A minibinder against a Phage-Barnase-EndoU-ColicinE5/D-RelE like nuclease 2 domain

The binder covered a largely helical patch on its target, a Phage-Barnase-EndoU-ColicinE5/D-RelE like nuclease 2 domain-containing protein. There, nonpolar side chains lay among acidic residues and exposed backbone, beside a short loop. All structures and binding outcomes described here were computed rather than measured.

Target sequence: MDIVRSKNGVPIRLTEERWIHITEEHPEMAGYYFEVLEVVEGAEAIYEGKTGERIAVRQIEKDKYIVAIYRELSKEDGFVITAFLTRWRKKLERRRKIWQWEK

Starting binder, 76 residues: MTPKEQGRLKSAEIFEQVVYEMRRTGKASRGRAKKLYRSVKALYDKMERIDTPVARDIAARLAIALAQIEEYIKNH

In silico complex, binder last:
């Protein structure tokens, strides 16, 4: 199990069981274990999901984004729900933006 | 070892551990084992395309894991 801190300073867990689930649903994520954690920690933008989950996004290549969806349960605990690759960032932009990296 | 290679190795280690536990306990269903096989295969196929010593080592280890899952499925 590995932990990174979100932009709110919340420890976000990625368990082995959760990682296996992610790769079953999104086989393209096989091999991206640490990159999921890096997205949570260093997202370029974070959006709010329908039930309050946080959707962290980071571009990894032209027209390719890694998305990590996570939840903050408290100030001291959170976890990664799922992750995947996408080309379609526009669908995320319809959601309320919580955070944006300013370069 | 690069950060990308470290992530691939970590993924492979997790798969090996999960396969080991599945075989040791015998509790996973055939369907669960088939899902695990697909996940491991996805990483194996990626490593087979990369011509580096680290990728070849990972691919060899994952080939063993794939065979172990196939054996498990055959027996369940």
């Amino acid at each position: 199990m590995d932990i990174v801190r979100s932009k709110n300073g919340v420890p976000i867990r990625l368990t082995e069981e959760r990682w296996i689930h992610i790769t079953e649903e999104h086989p393209e994520m096989a091999g991206y274990y640490f990159e999921v954690l890096e997205v949570v920690e260093g997202a370029e933008a974070i959006y709010e999901g329908k039930t309050g989950e946080r959707i962290a996004v980071r571009q990894i290549e032209k027209d390719k984004y890694i998305v990590a969806i996570y939840r903050e349960l408290s100030k001291e605990d959170g976890f990664v729900i799922t992750a995947f690759l996408t080309r379609w960032r526009k669908k995320l932009e319809r959601r309320r933006k919580i955070w944006q990296w300013e370069k | 070892m690069t950060p990308k290679e470290q992530g691939r190795l970590k993924s492979a280690e997790i798969f090996e551990q999960v396969v080991y536990e599945m075989r040791r306990t015998g509790k996973a269903s055939r369907g669960r084992a088939k899902k695990l096989y697909r996940s491991v295969k996805a990483l194996y196929d990626k490593m087979e395309r990369i011509d580096t010593p680290v990728a070849r080592d990972i691919a060899a280890r994952l080939a063993i894991a794939l065979a172990q899952i196939e054996e498990y499925i055959k027996n369940h």

The binder's first helix lay against target Trp19, Ile20, Tyr33 and Phe34, and its second ran past target Thr23, Glu24, Pro27 and Ala30. Each variant was made from, and compared with, the best design so far, called the template.

The first variant combined F15S, L36E and K46A. Binder Phe15 had touched target Ile20 and Thr23, binder Leu36 shared that isoleucine, and binder Lys46 hydrogen-bonded to the target backbone at Glu28 and Ala30. Predicted binding deteriorated. No reliable pose emerged; the loss of nonpolar cover over target Ile20 may have contributed, but the mutations could not be separated.

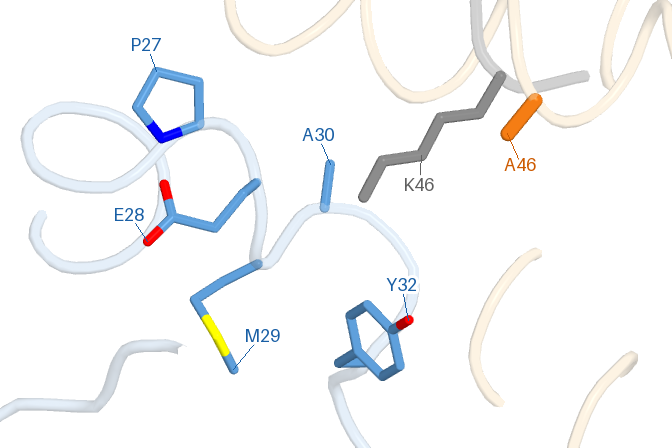
K46A near target Glu28 and Ala30, with the old side chain gray, the new one orange and target residues blue. Throughout, dashed lines are the polar contacts of just the one model drawn; the description keeps to bonds found in a majority of the models.

G7Y replaced a glycine that grazed target Gly31, Tyr33 and Phe34. The variant showed reduced predicted binding. It could not be placed with confidence, perhaps because a ring did not fit where the helix passed so close.

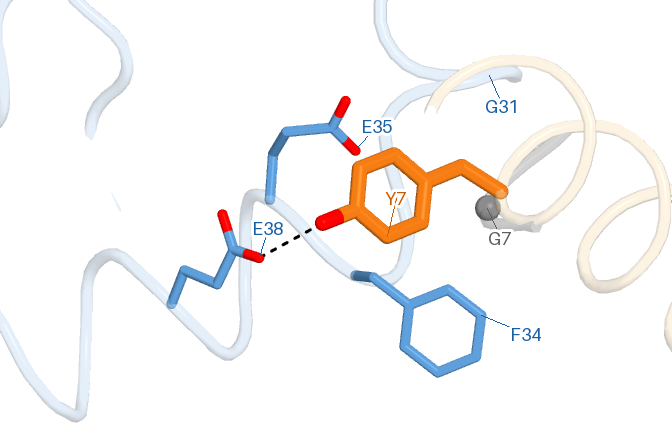
G7Y beside target Gly31, Phe34 and Glu35.

L43F enlarged a leucine resting on target Ala30. With this mutation in the binder, predicted affinity held, and the template was kept. Phenylalanine met the same alanine while nearby contacts shifted, apparently with no net gain.

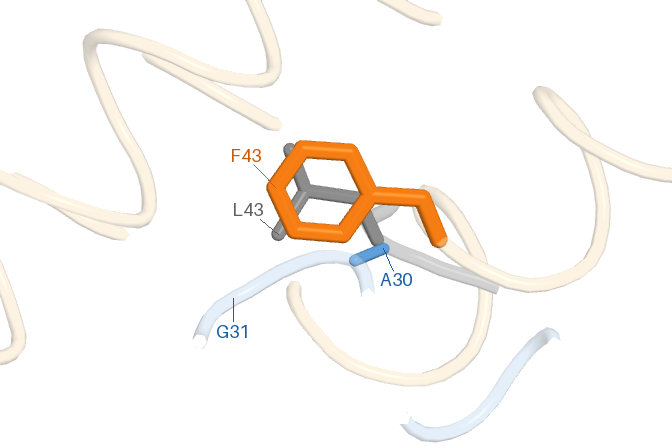
L43F with target Ala30 and Gly31.

K35R, S39A and A42S altered the second helix. Binder Lys35 had touched target Glu24, binder Ser39 hydrogen-bonded to target Thr23 and Glu24, and binder Ala42 met target Pro27. Together the mutations were predicted to favor binding strongly, and the variant became the template. Arginine kept the lysine's contact, alanine sat against target Thr23 without hydrogen bonds, and the new serine bonded to the backbone of target Pro27. The old bonds may not have repaid the cost of burying a hydroxyl, though no single mutation could be credited.

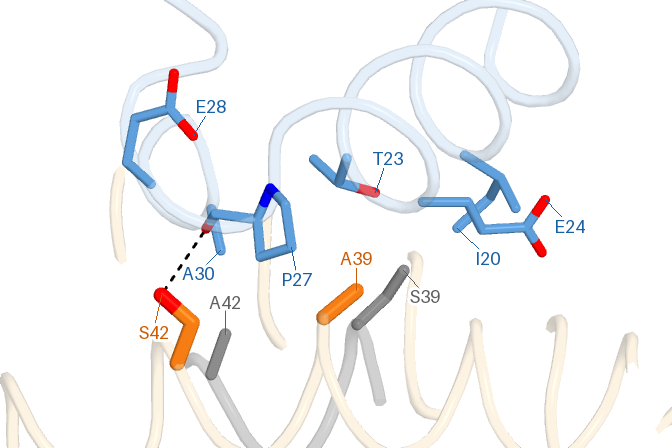
S39A and A42S along target Thr23, Glu24 and Pro27.

V18A trimmed a first-helix valine touching target Ile20. Computed binding improved, and the mutation was carried forward. Alanine retained the contact, while binder Leu36 reached the same isoleucine and binder Ser11 bonded to target Trp19. The smaller residue may have let the helices settle more comfortably in this template.

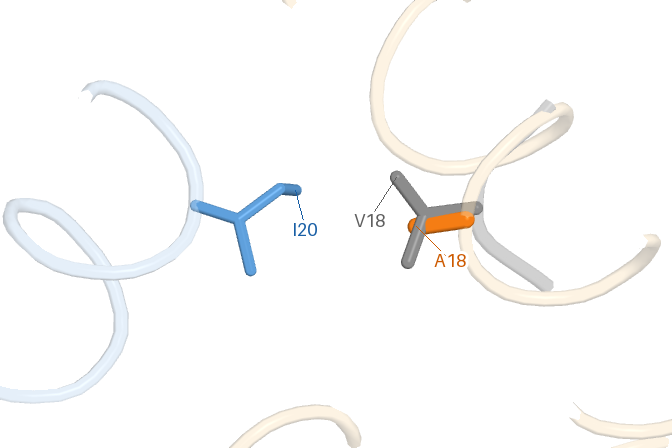
V18A against target Ile20.

K10L removed a first-helix lysine that formed a salt bridge with target Glu16 and lay on target Tyr33 and Phe34. The variant showed weaker modelled binding. Leucine kept both aromatic contacts but could not pair with the acid, suggesting that the charge mattered.

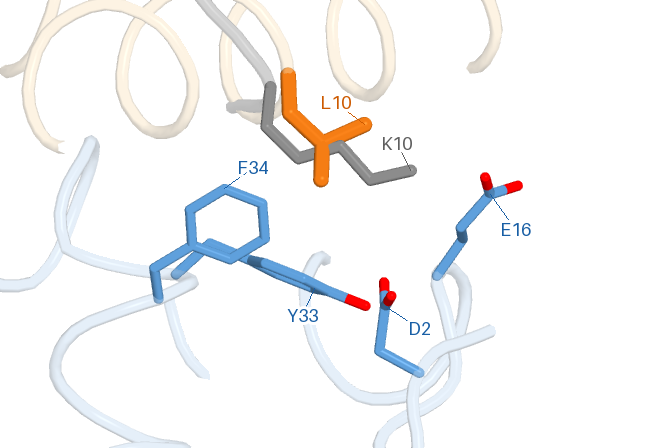
K10L among target Asp2, Glu16, Tyr33 and Phe34.

S11D, F15A and A39Q came together. Binder Ser11 had bonded to target Trp19 and Gly31, binder Phe15 spanned target Ile20, Thr23 and Ala30, and binder Ala39 touched that threonine. Predicted affinity fell sharply. Aspartate and glutamine both made hydrogen bonds, but the new alanine scarcely reached target Ile20. The polar contacts probably could not replace the ring, and may have carried burial costs of their own.

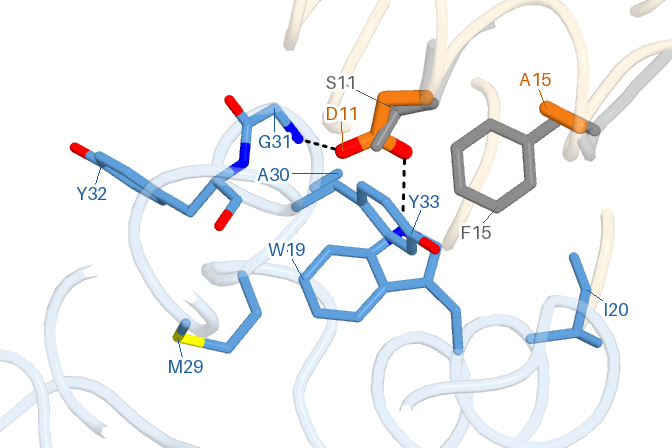
S11D and F15A near target Trp19, Ile20, Ala30 and Gly31.

F15V changed only the phenylalanine spanning target Ile20, Thr23 and Ala30. Applied to the template, it was predicted to disfavor binding strongly. Valine made no lasting contact with the target, so nonpolar character without reach seemed insufficient.

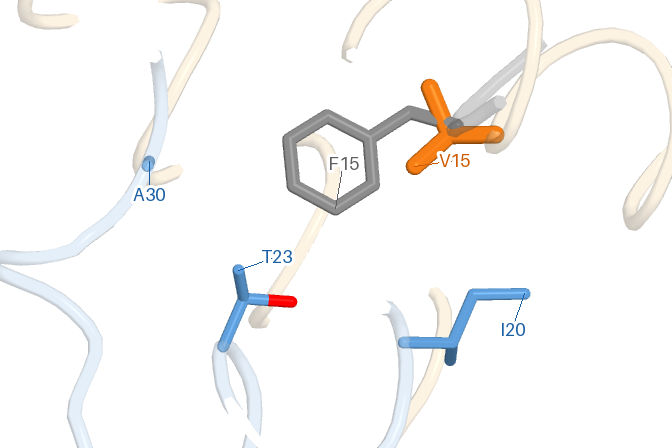
F15V facing target Ile20, Thr23 and Ala30.

R35E reversed the charge of an arginine lying against target Glu24. Modelled binding deteriorated. The new glutamate sat close to that acid and probably repelled it, and binder Arg32 and Leu36 also lost packing contacts.

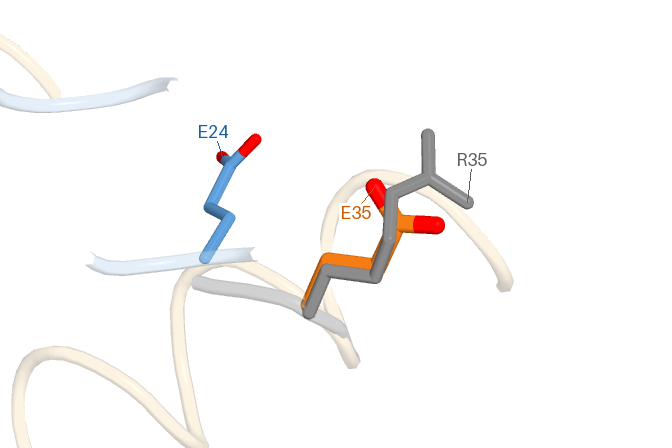
R35E beside target Glu24.

K46M replaced the second-helix lysine bonded to the target backbone at Glu28 and Ala30. The variant showed greatly improved predicted binding and became the template. Methionine lay against the target loop at Gly31 and Tyr32. A flexible nonpolar chain plausibly covered this surface without the cost of stripping water from a charge.

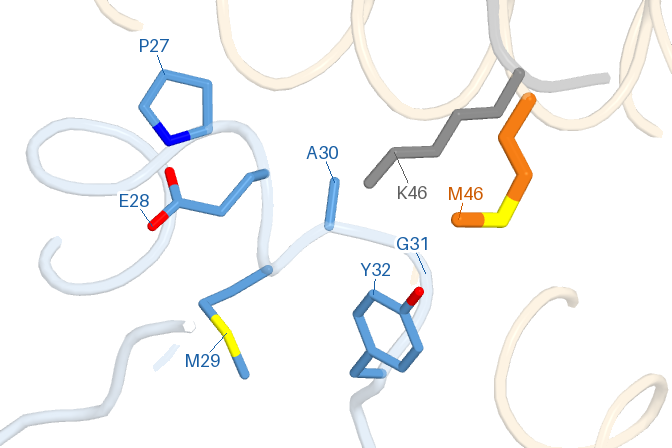
K46M near target Glu28, Ala30, Gly31 and Tyr32.

Q6I exchanged a first-helix glutamine touching target Phe34. Computed affinity held, and the template stayed. Isoleucine made no consistent target contact, but binder Pro3 met the ring instead, which may have compensated.

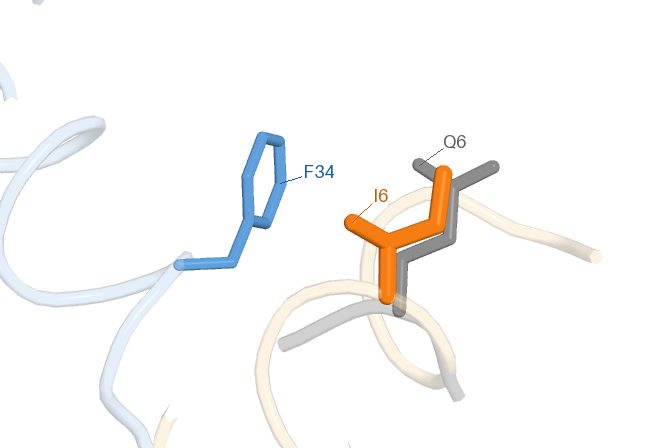
Q6I with target Phe34.

G7A, K27D and A39S changed a glycine skimming target Tyr33 and Phe34, a loop lysine off the interface, and the alanine on target Thr23. The set was predicted to disfavor binding. The new alanine touched target Phe34 and serine bonded to target Thr23 and Glu24, while binder Lys10 lost its bridge to target Glu16. Crowding at position 7 or a buried hydroxyl at 39 could each have contributed.

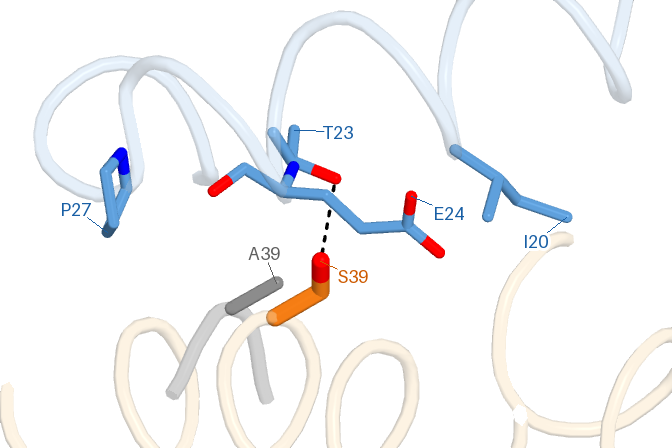
A39S beside target Thr23 and Glu24.

L43W put a double ring in place of the leucine on target Ala30. Predicted binding deteriorated markedly. Tryptophan touched that alanine, but binder Phe15 no longer did, and binder Lys10 parted from target Glu16. A site that tolerated phenylalanine apparently could not take tryptophan without disturbing its neighbors.

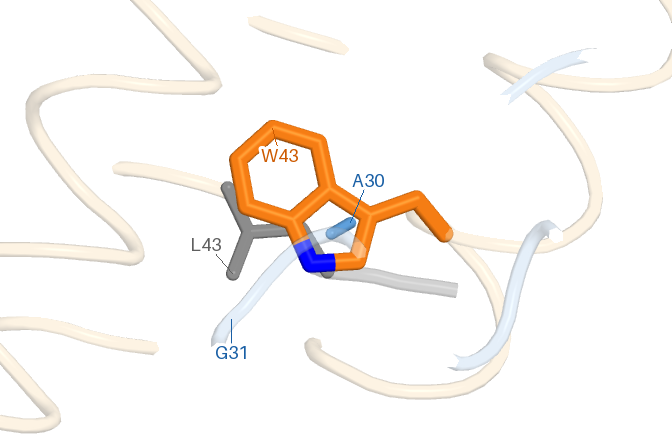
L43W with target Ala30 and Gly31.

S11T added a methyl group to the serine bonded to target Trp19 and the backbone of target Ala30. The variant showed much weaker computed binding. Both bonds survived and threonine pressed against the alanine, but binder Arg8 and Met46 lost contact with target Gly31. The site was probably too tight for a branch.

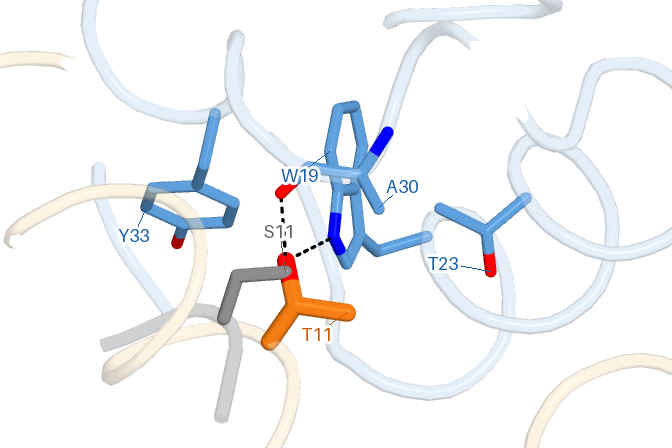
S11T among target Trp19, Thr23, Ala30 and Tyr33.

K10I, A39H and S42F involved both contacting helices. Binder Lys10 had paired with target Asp2 and Glu16, binder Ala39 touched target Thr23, and binder Ser42 bonded to target Pro27. Expected affinity fell steeply. Isoleucine touched only target Tyr33, histidine spread from target Ile20 to Pro27, and phenylalanine met target Pro27 and Glu28. The loss of the salt bridges and the serine's bond, perhaps with crowding, likely outweighed the broader contact.

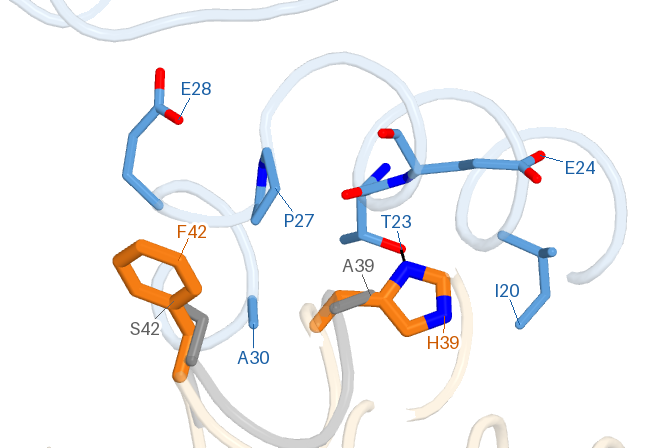
A39H and S42F along target Ile20, Thr23, Glu24, Pro27 and Glu28.

A18V, R35K and E70K replaced the alanine on target Ile20, the arginine on target Glu24, and a third-helix glutamate outside the interface. The combination was predicted to be neutral and was not retained. Valine and the lysine at 35 kept those contacts, and that lysine also paired with target Glu25. This might have offset the return to valine, although the effects were not isolated.

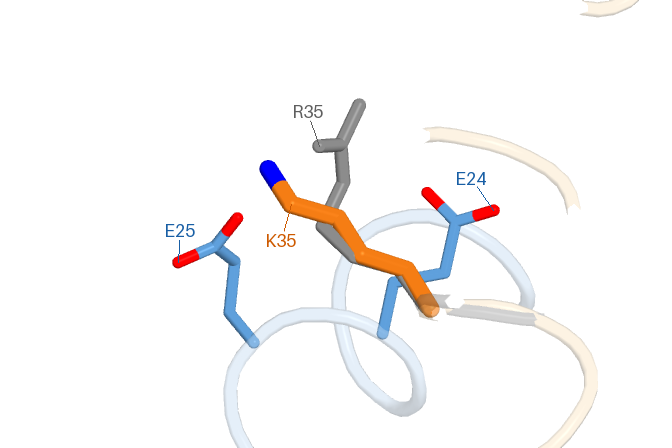
R35K beside target Glu24 and Glu25.

K4G removed a first-helix lysine that only brushed target Glu35. Modelled binding remained comparable, leaving the template in place. Glycine was equally marginal, suggesting that this position contributed little.

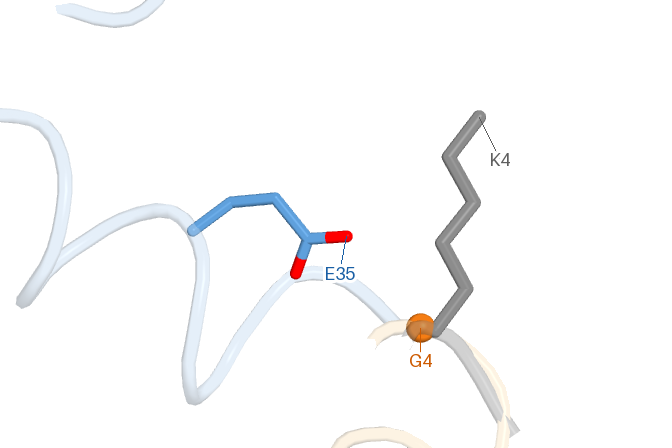
K4G near target Glu35.

R38N shortened a second-helix arginine at the fringe of target Glu24 and Pro27. The variant showed essentially unchanged predicted binding and was not carried forward. Asparagine just reached the proline, and the charge seemed dispensable here.

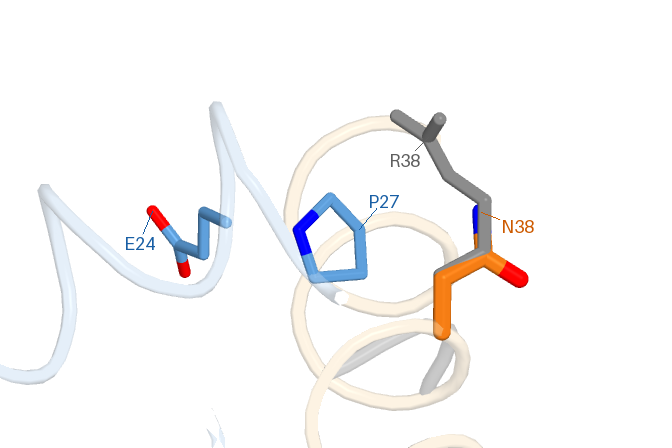
R38N near target Glu24 and Pro27.

The best design carried V18A, K35R, S39A, A42S and K46M. It had a confidently modelled interface and was predicted to bind far better than the starting design.

Final binder: MTPKEQGRLKSAEIFEQAVYEMRRTGKASRGRAKRLYRAVKSLYDMMERIDTPVARDIAARLAIALAQIEEYIKNH

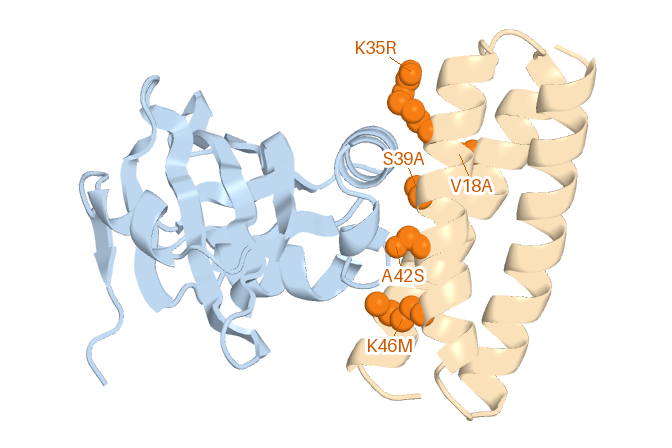
The final complex, with the target pale blue, the binder pale orange and side chains that differ from the start as orange spheres.

On the binder's first helix, the predictions favored a large nonpolar Phe15 across target Ile20, Thr23 and Ala30, a small Ser11 bonded to target Trp19, and a positive Lys10 by target Asp2 and Glu16. Binder Ile14 packed broadly but was never varied, and alanine outranked valine at 18 when tested alone. On the second helix, they favored a nonpolar Met46 on the target loop, leucine or phenylalanine at 43, and a positive residue at 35 near target Glu24, which also paired with binder Arg32. Small residues at 39 and 42, alanine and serine respectively, were supported only by combined mutations.

Binder positions 4, 6 and 38 tolerated the changes tried. The predictions argued against shortening Phe15, removing the charge at 10, placing an acid at 35, or adding too much bulk at 7, 11 or 43. On this surface they favored close fit and complementary charge over simply adding hydrogen bonds.